# Reshaping a minibinder against a DUF2917 protein

Our target was a DUF2917 domain-containing protein from unclassified Caldilineaceae, and the sequence used may represent just one domain of it. The site lay mostly on β-strands, where hydrophobic side chains and accessible backbone sat among positively charged residues.

Target sequence: MGQEVAIDEKVRVAVRALPAGKIAPRSFVWQGSTHFVIALGRQWVEEVDGVGWRCFLVQTQGQNSFELRWEPVEDEWVLHRGWLVNLV

The starting minibinder, 63 residues long: MLRFIKQEGPALIYKKEDSDGDLFAYVEEIAPGIFDVAVEHQGFMKFYDIKSKKALDRLLDSL

In silico complex, binder last:
Amino acid sequence: MGQEVAIDEKVRVAVRALPAGKIAPRSFVWQGSTHFVIALGRQWVEEVDGVGWRCFLVQTQGQNSFELRWEPVEDEWVLHRGWLVNLV
Amino acid sequence: MLRFIKQEGPALIYKKEDSDGDLFAYVEEIAPGIFDVAVEHQGFMKFYDIKSKKALDRLLDSL
């Protein structure tokens, strides 16, 4: 597993619709690059000051993992943190 | 073995019975010969961008 890095940035996320009303992040733009999701791990809900965020643990190319959080009322995505391999 | 069970919207849904929980594949042809595939097993998903029917068949046969 890569090194954990706190990020907490609003990001643009492309979503994929799946059967049974499911959604998943497809890709997100961070630091000028598009990061494509290749796997979806754990999902959960975090409540912060009465606001519910749907949290997605995702894997991208290069063995990196990220935690994306979605607030569905405002349709806002935050890249909360990452586990990055070969951080320089 | 995966078998087709139904179509839901643009996605074809395949299922394989497994002792550790069923495996599902969701296959959508988004352009001629281009497929979005999601494979779900035990609550986890993997996503594949498939660029030919042969590659689709290879993926589905491997599951």

Keep in mind that every structure and binding effect here, however believable, was computed rather than measured.

At the outset, the binder's fifth strand ran along the target's I38 to G41 stretch, with binder M45 and F47 making backbone hydrogen bonds to target L40 and I38, respectively. Binder E8, A11, I13 and Y26 gathered around target P19. Salt bridges joined binder D36 to target R26, and binder E40 to target K22. Each mutant was built on the best design so far and compared with it.

## F47D

Let's begin on the fifth strand with F47D, which was predicted to bind far worse than the starting design. The phenylalanine had rested against target R16, V37, I38, A39 and L40. With aspartate, the binder could no longer be placed reliably. A short, charged side chain probably could not cover this largely nonpolar surface, and would be costly to strip of water.

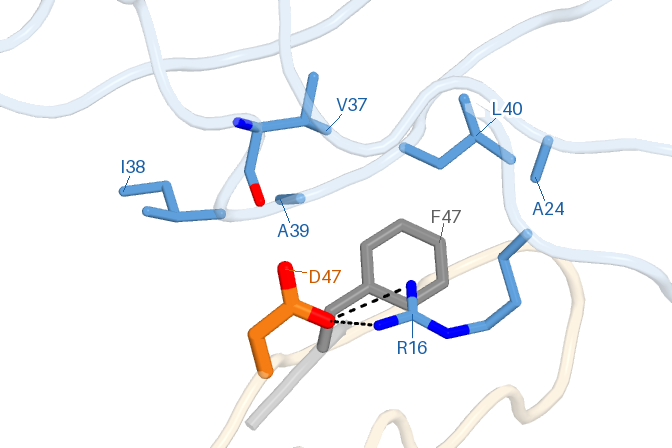
F47D is shown with the old side chain in gray, the new one in orange, and target residues including R16, V37, I38 and L40 in blue. In every panel, a dashed line is a polar contact in that particular model; the text counts only contacts that most of the models share.

## Y26M

With Y26M, on the third strand, the modelled interface deteriorated sharply. Methionine still touched target P19, as tyrosine had, but binder A11 lost its contact with that proline, and binder E40 lost its salt bridge to target K22. Aromatic rings stack well against proline, so a flexible chain may have supported this region less firmly.

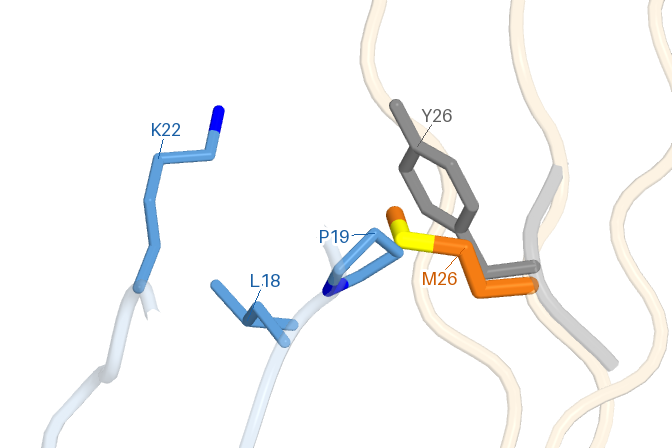
Y26M is shown beside target L18, P19 and K22.

## F47R

F47R made a far poorer predicted binder. Where phenylalanine had lain across target R16 and V37 through L40, arginine gave no dependable bound arrangement. Its length apparently could not stand in for the ring, and its positive charge may have been unwelcome near target R16 and R26.

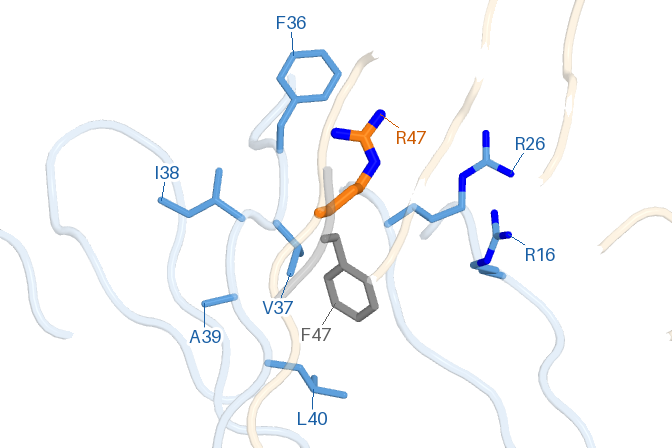
F47R is shown with target R16, R26 and F36 through L40.

## D36W + F47W

The double mutant D36W + F47W underperformed badly in silico. It removed both the fourth-strand aspartate that paired with target R26 and the phenylalanine beside target I38, and no trustworthy complex emerged. The tryptophans may have been too bulky, but their effects could not be separated from each other or from the loss of the salt bridge.

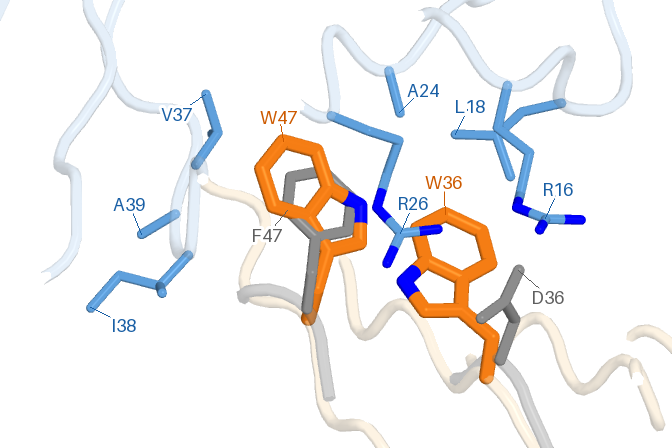
D36W + F47W is shown among target residues including R16, R26, V37 and I38.

## M45D

On the fifth strand, M45D was predicted to bind much worse. Methionine had nestled against target L18 and L40, while the aspartate mutant had no well-defined position on the target. The likely difficulty was a charge set against leucines, which offer nothing to replace its surrounding water.

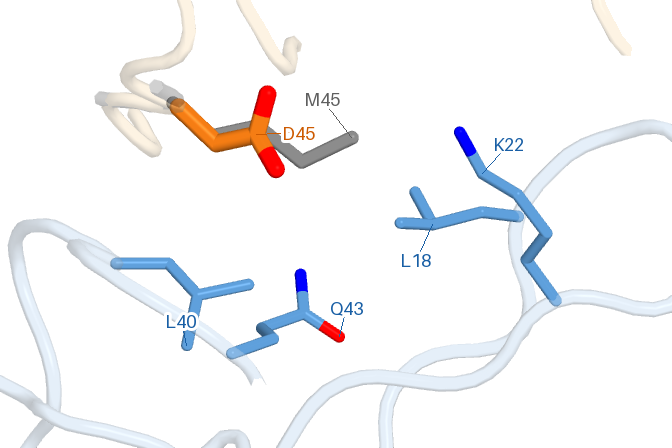
M45D is shown near target L18, K22, L40 and Q43.

## M45L

M45L was a poorer predicted binder than the starting design. Leucine kept methionine's contacts with target L18 and L40, including the backbone hydrogen bond. Elsewhere, binder Y26 and D36 gained hydrogen bonds with target R16, but binder F47 lost contact with target R16 and A39, as did binder A11 with target P19. Hydrophobicity alone seemed insufficient, and leucine's shape may have shifted the neighbouring packing.

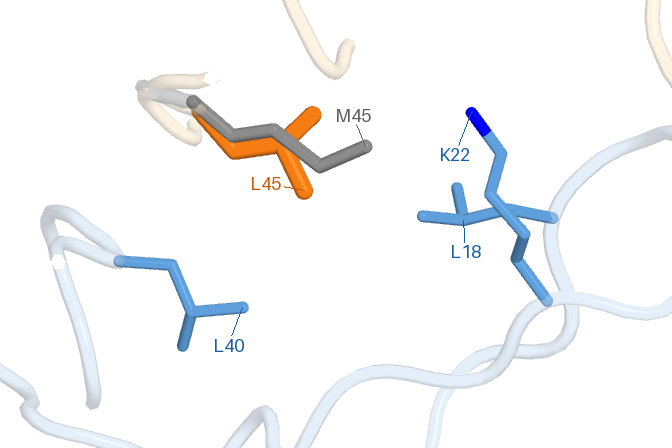
M45L is shown with target L18, K22 and L40.

## F44I + M45Y

With F44I + M45Y, the modelled interface improved, and this became the best design so far. Isoleucine took over phenylalanine's contact with target G41. Tyrosine, like methionine, lay against target L18 and L40 and kept the backbone hydrogen bond. Meanwhile, binder A11 lost touch with target P19, and the salt bridge from binder E40 to target K22 disappeared.

The contacts alone did not explain the gain. A broad ring may have covered the leucines more fully, but neither substitution was tested alone, so the credit went to the pair.

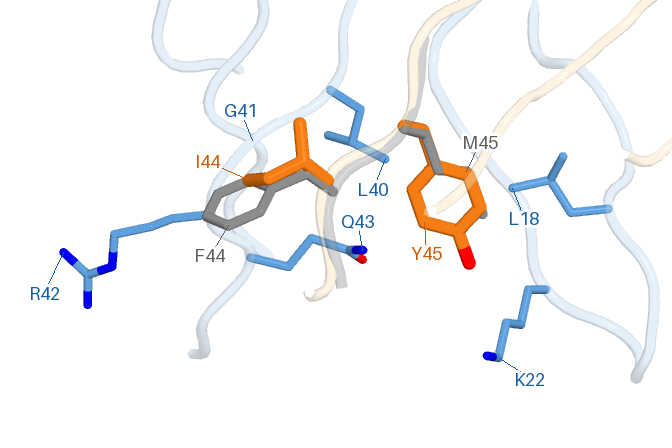
F44I + M45Y is shown beside target L18, K22 and L40 through Q43.

## A11F

Adding A11F, on the second strand, gave a mutant that outperformed the best design so far in silico. The alanine had by then no persistent contact, whereas phenylalanine reached target A17, L18 and P19. Binder E8 stopped leaning on that proline, but the added nonpolar coverage presumably outweighed the loss. A11F was carried forward with F44I + M45Y.

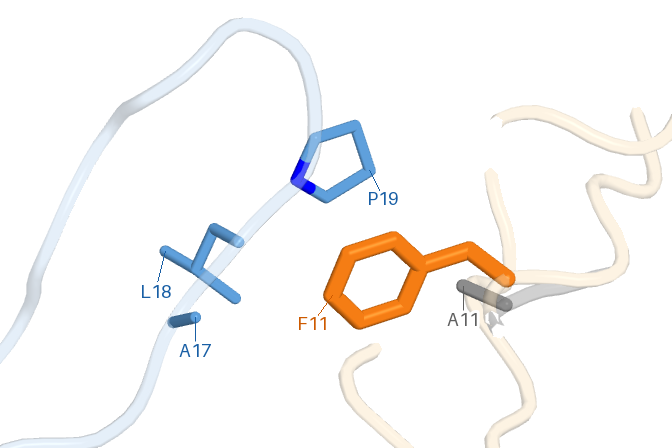
A11F is shown with target A17, L18 and P19.

## R3K + E17P

R3K + E17P was predicted to bind about equally well and was not kept. Neither binder position, on the first strand and in a loop respectively, engaged the target consistently before or after. That probably explained why even proline, which restricts the backbone, made little difference.

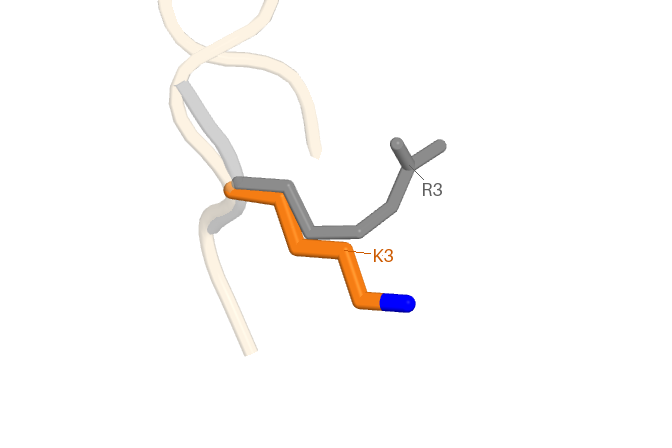
R3K is shown with no target residue close enough to be drawn.

## E8D + R58S

The modelled interface held about level with E8D + R58S, so the pair was set aside. On the binder's first strand, E8 had hydrogen-bonded to the backbone of target A20, and the shorter aspartate only grazed target P19 and A20. Binder position 58, in the helix, had no lasting contact either way. The hydrogen bond therefore seemed to contribute little.

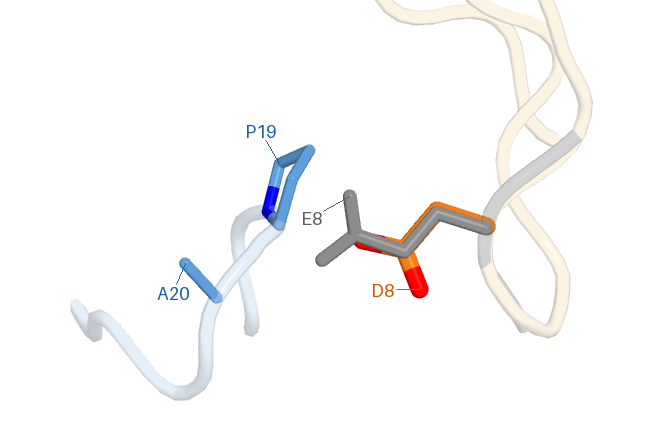
E8D is shown next to target P19 and A20.

## Y45R + F47W

Y45R + F47W yielded a much poorer predicted binder. The original rings had covered target L18 and the stretch from V37 to L40, and without them the binder's placement became uncertain. Charge against the leucines, excess bulk at binder position 47, or both could have been responsible.

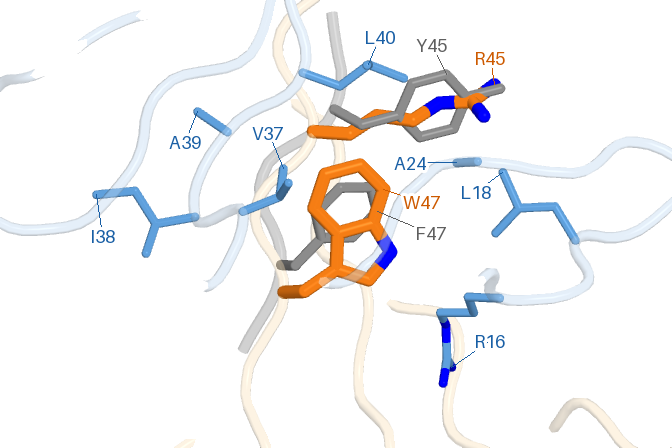
Y45R + F47W is shown among target residues including R16, L18, I38 and L40.

## F11D

F11D underperformed in silico. Aspartate still touched target P19 but gave up the ring's contacts with target A17 and L18. It formed a salt bridge with target R16, as did binder E28, and binder Y26 gained a hydrogen bond there. Binder E8 returned to target P19, while binder F47 lost contact with target R16. Notice the trade: the new polar interactions apparently did not repay the lost nonpolar packing.

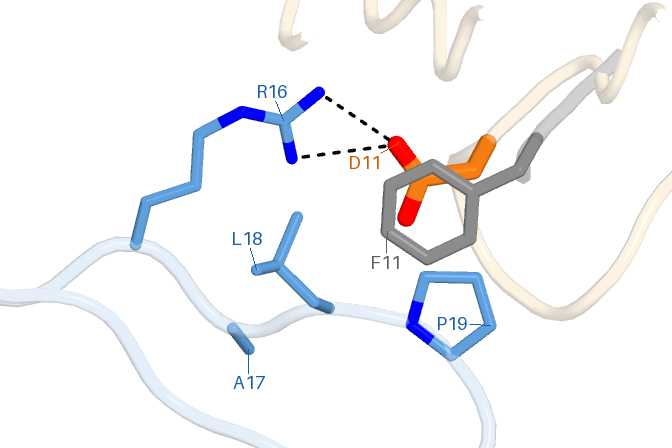
F11D is shown alongside target R16 through P19.

## Y45W + K46W

The modelled interface deteriorated with Y45W + K46W. Binder W45 retained tyrosine's contacts with target L18 and L40, and binder position 46 only brushed target I38 and A39, before and after. The losses came farther away, where binder E8, F11 and I13 parted from target A20, A17 and P19, respectively. Extra bulk on the fifth strand may have nudged the binder off that patch, though neither tryptophan could be singled out.

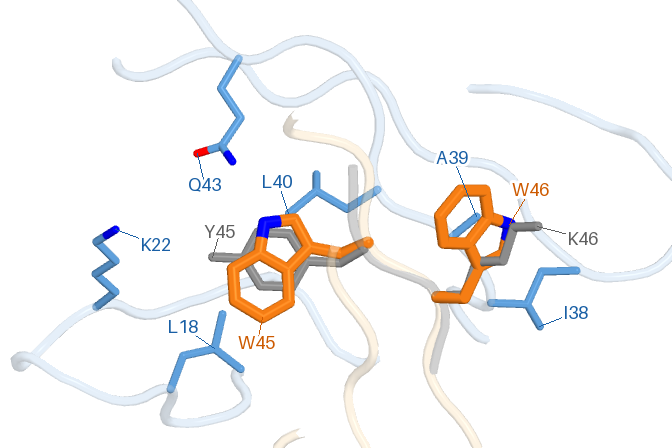
Y45W + K46W is shown with target residues including L18, I38, A39 and L40.

## F47I

F47I was predicted to bind far worse. Phenylalanine's spread across target R16 and V37 through L40 gave way to a complex that could not be modelled with confidence. Because isoleucine is also hydrophobic, this suggested that the site needed the reach and flat shape of the ring as well as its nonpolar character.

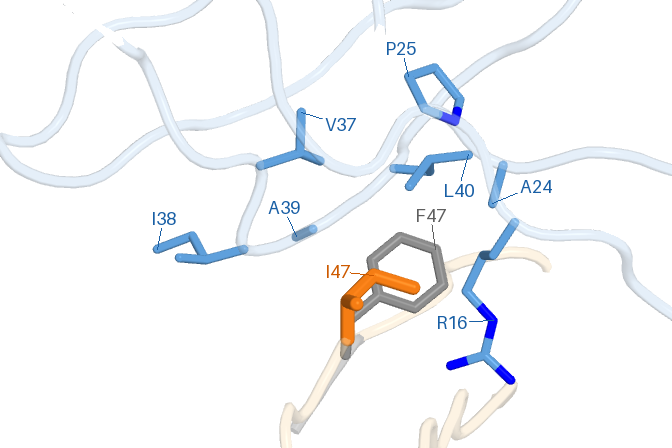
F47I is shown near target R16, A24, P25 and V37 through L40.

## F11A + Y45W

In silico, F11A + Y45W underperformed by a wide margin. Going back to alanine removed that position's contacts with target A17, L18 and P19. Tryptophan kept tyrosine's contacts and reached target P19, and binder F47 gained target L18. However, binder E8 lost its hydrogen bond to target A20, and binder I13 left target P19.

Losing the F11 ring probably accounted for some of the decline. The E8 and I13 losses appeared in both mutants containing Y45W, hinting that tryptophan altered the fit too.

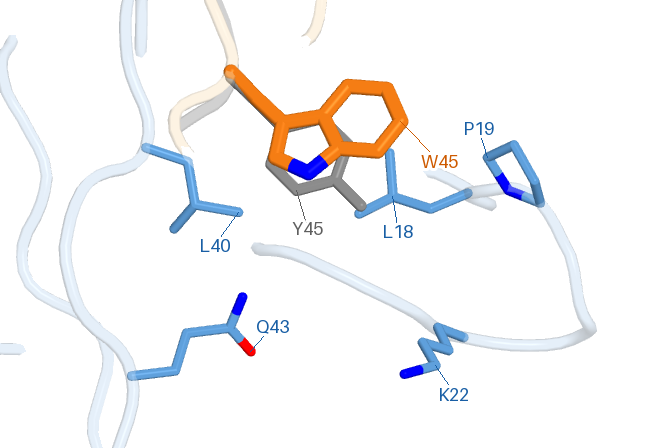
Y45W is shown beside target L18, P19, K22, L40 and Q43.

## K46R

K46R was neither a better nor a poorer predicted binder, and lysine stayed. Both side chains merely skimmed target I38 and A39, with arginine also brushing target Q59. Side chains alternate faces along a strand, so this one probably pointed away from the surface its neighbours covered.

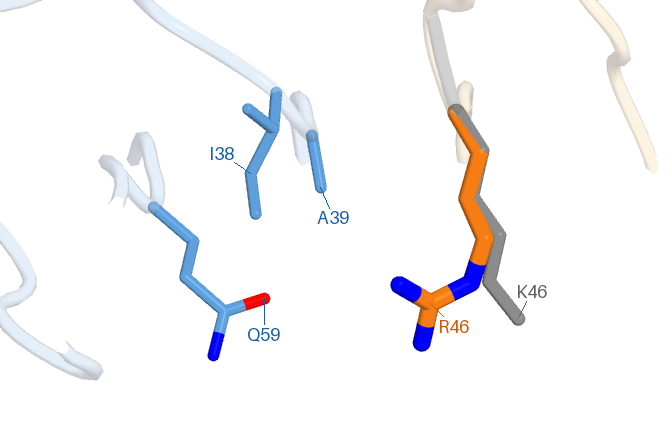
K46R is shown with target I38, A39 and Q59.

## E28L + A38S

E28L + A38S, on the third and fourth strands, performed about the same in silico and was not retained. Leucine lightly touched target A17, where glutamate had no steady partner, and serine added a glancing contact with target R16 to alanine's with target L18. Binder D49 gained salt bridges to target R16 and R26, while binder I13 lost target P19. These changes may have cancelled out, or each may have mattered little.

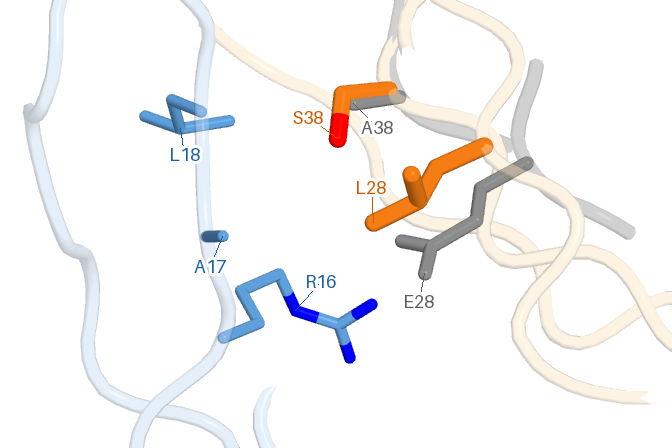
E28L + A38S is shown near target R16, A17 and L18.

## I44R + F47Q

With I44R + F47Q, the modelled interface deteriorated severely. Isoleucine had sat on target G41 and phenylalanine on the patch around target I38, but their polar replacements left no credible docked structure. Given the other substitutions at binder position 47, losing the ring could have been enough, and the part played by I44R remained unknown.

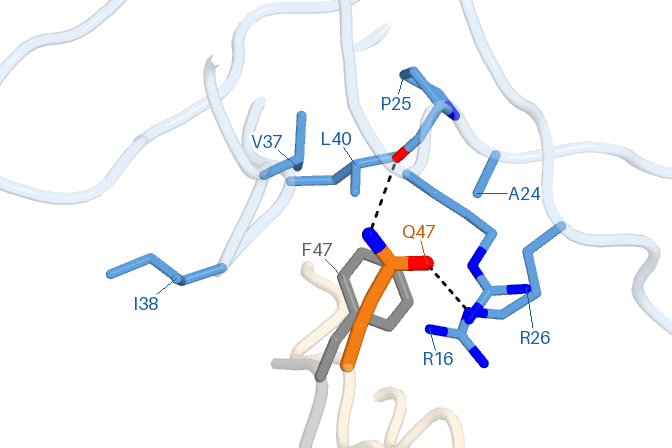
F47Q is shown among target residues including R16, R26, V37, I38 and L40.

## D57E

D57E left predicted binding essentially unchanged and was not adopted. This position in the binder's helix kept its negative charge and made no sustained target contact with either side chain.

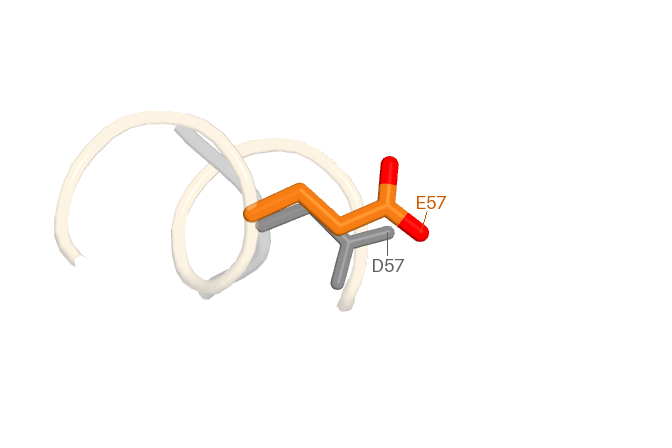
D57E is shown without target residues, as none lay near enough to draw.

## The resulting design: A11F + F44I + M45Y

The best design overall carried A11F + F44I + M45Y. It was predicted to bind far better than the starting design, with a confidently modelled interface.

Final sequence: MLRFIKQEGPFLIYKKEDSDGDLFAYVEEIAPGIFDVAVEHQGIYKFYDIKSKKALDRLLDSL

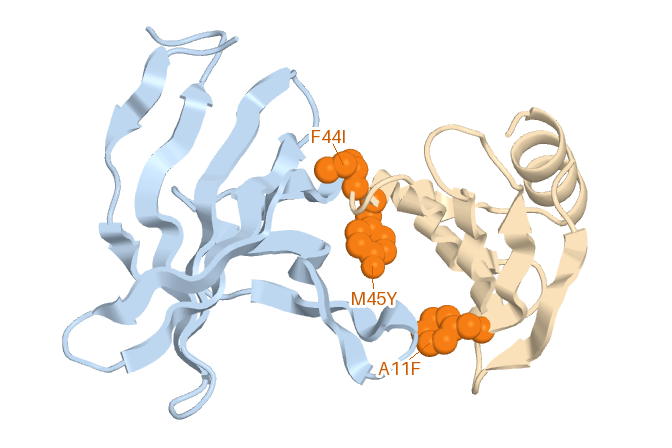
The whole final complex is shown with the target in pale blue, the binder in pale orange, and side chains that differ from the start as orange spheres.

So what did this target want from a binder? The predictions favored a strand hydrogen-bonded to the backbone of target I38 and L40, with well-fitted rings covering the adjoining surface. Binder position 47 called for phenylalanine, since every mutant that replaced it was a far poorer predicted binder. Tyrosine at binder position 45, over target L18 and L40, did best in partnership with isoleucine at 44, over target G41. Around target P19, the predictions favored phenylalanine at binder position 11 and tyrosine at 26. Binder I13 and the D36 salt bridge to target R26 also remained in the interface, though neither was tested alone.

The changes to avoid, by these predictions, were aspartate at binder positions 11, 45 or 47, arginine at 47, and the nonpolar swaps Y26M, M45L and F47I. Tryptophan along the fifth strand also looked unfavorable, although it was tried only in combinations. Peripheral substitutions and mutants with extra salt bridges brought no gain, so the modelled preference was for aromatic side chains of suitable size on the target's nonpolar patches.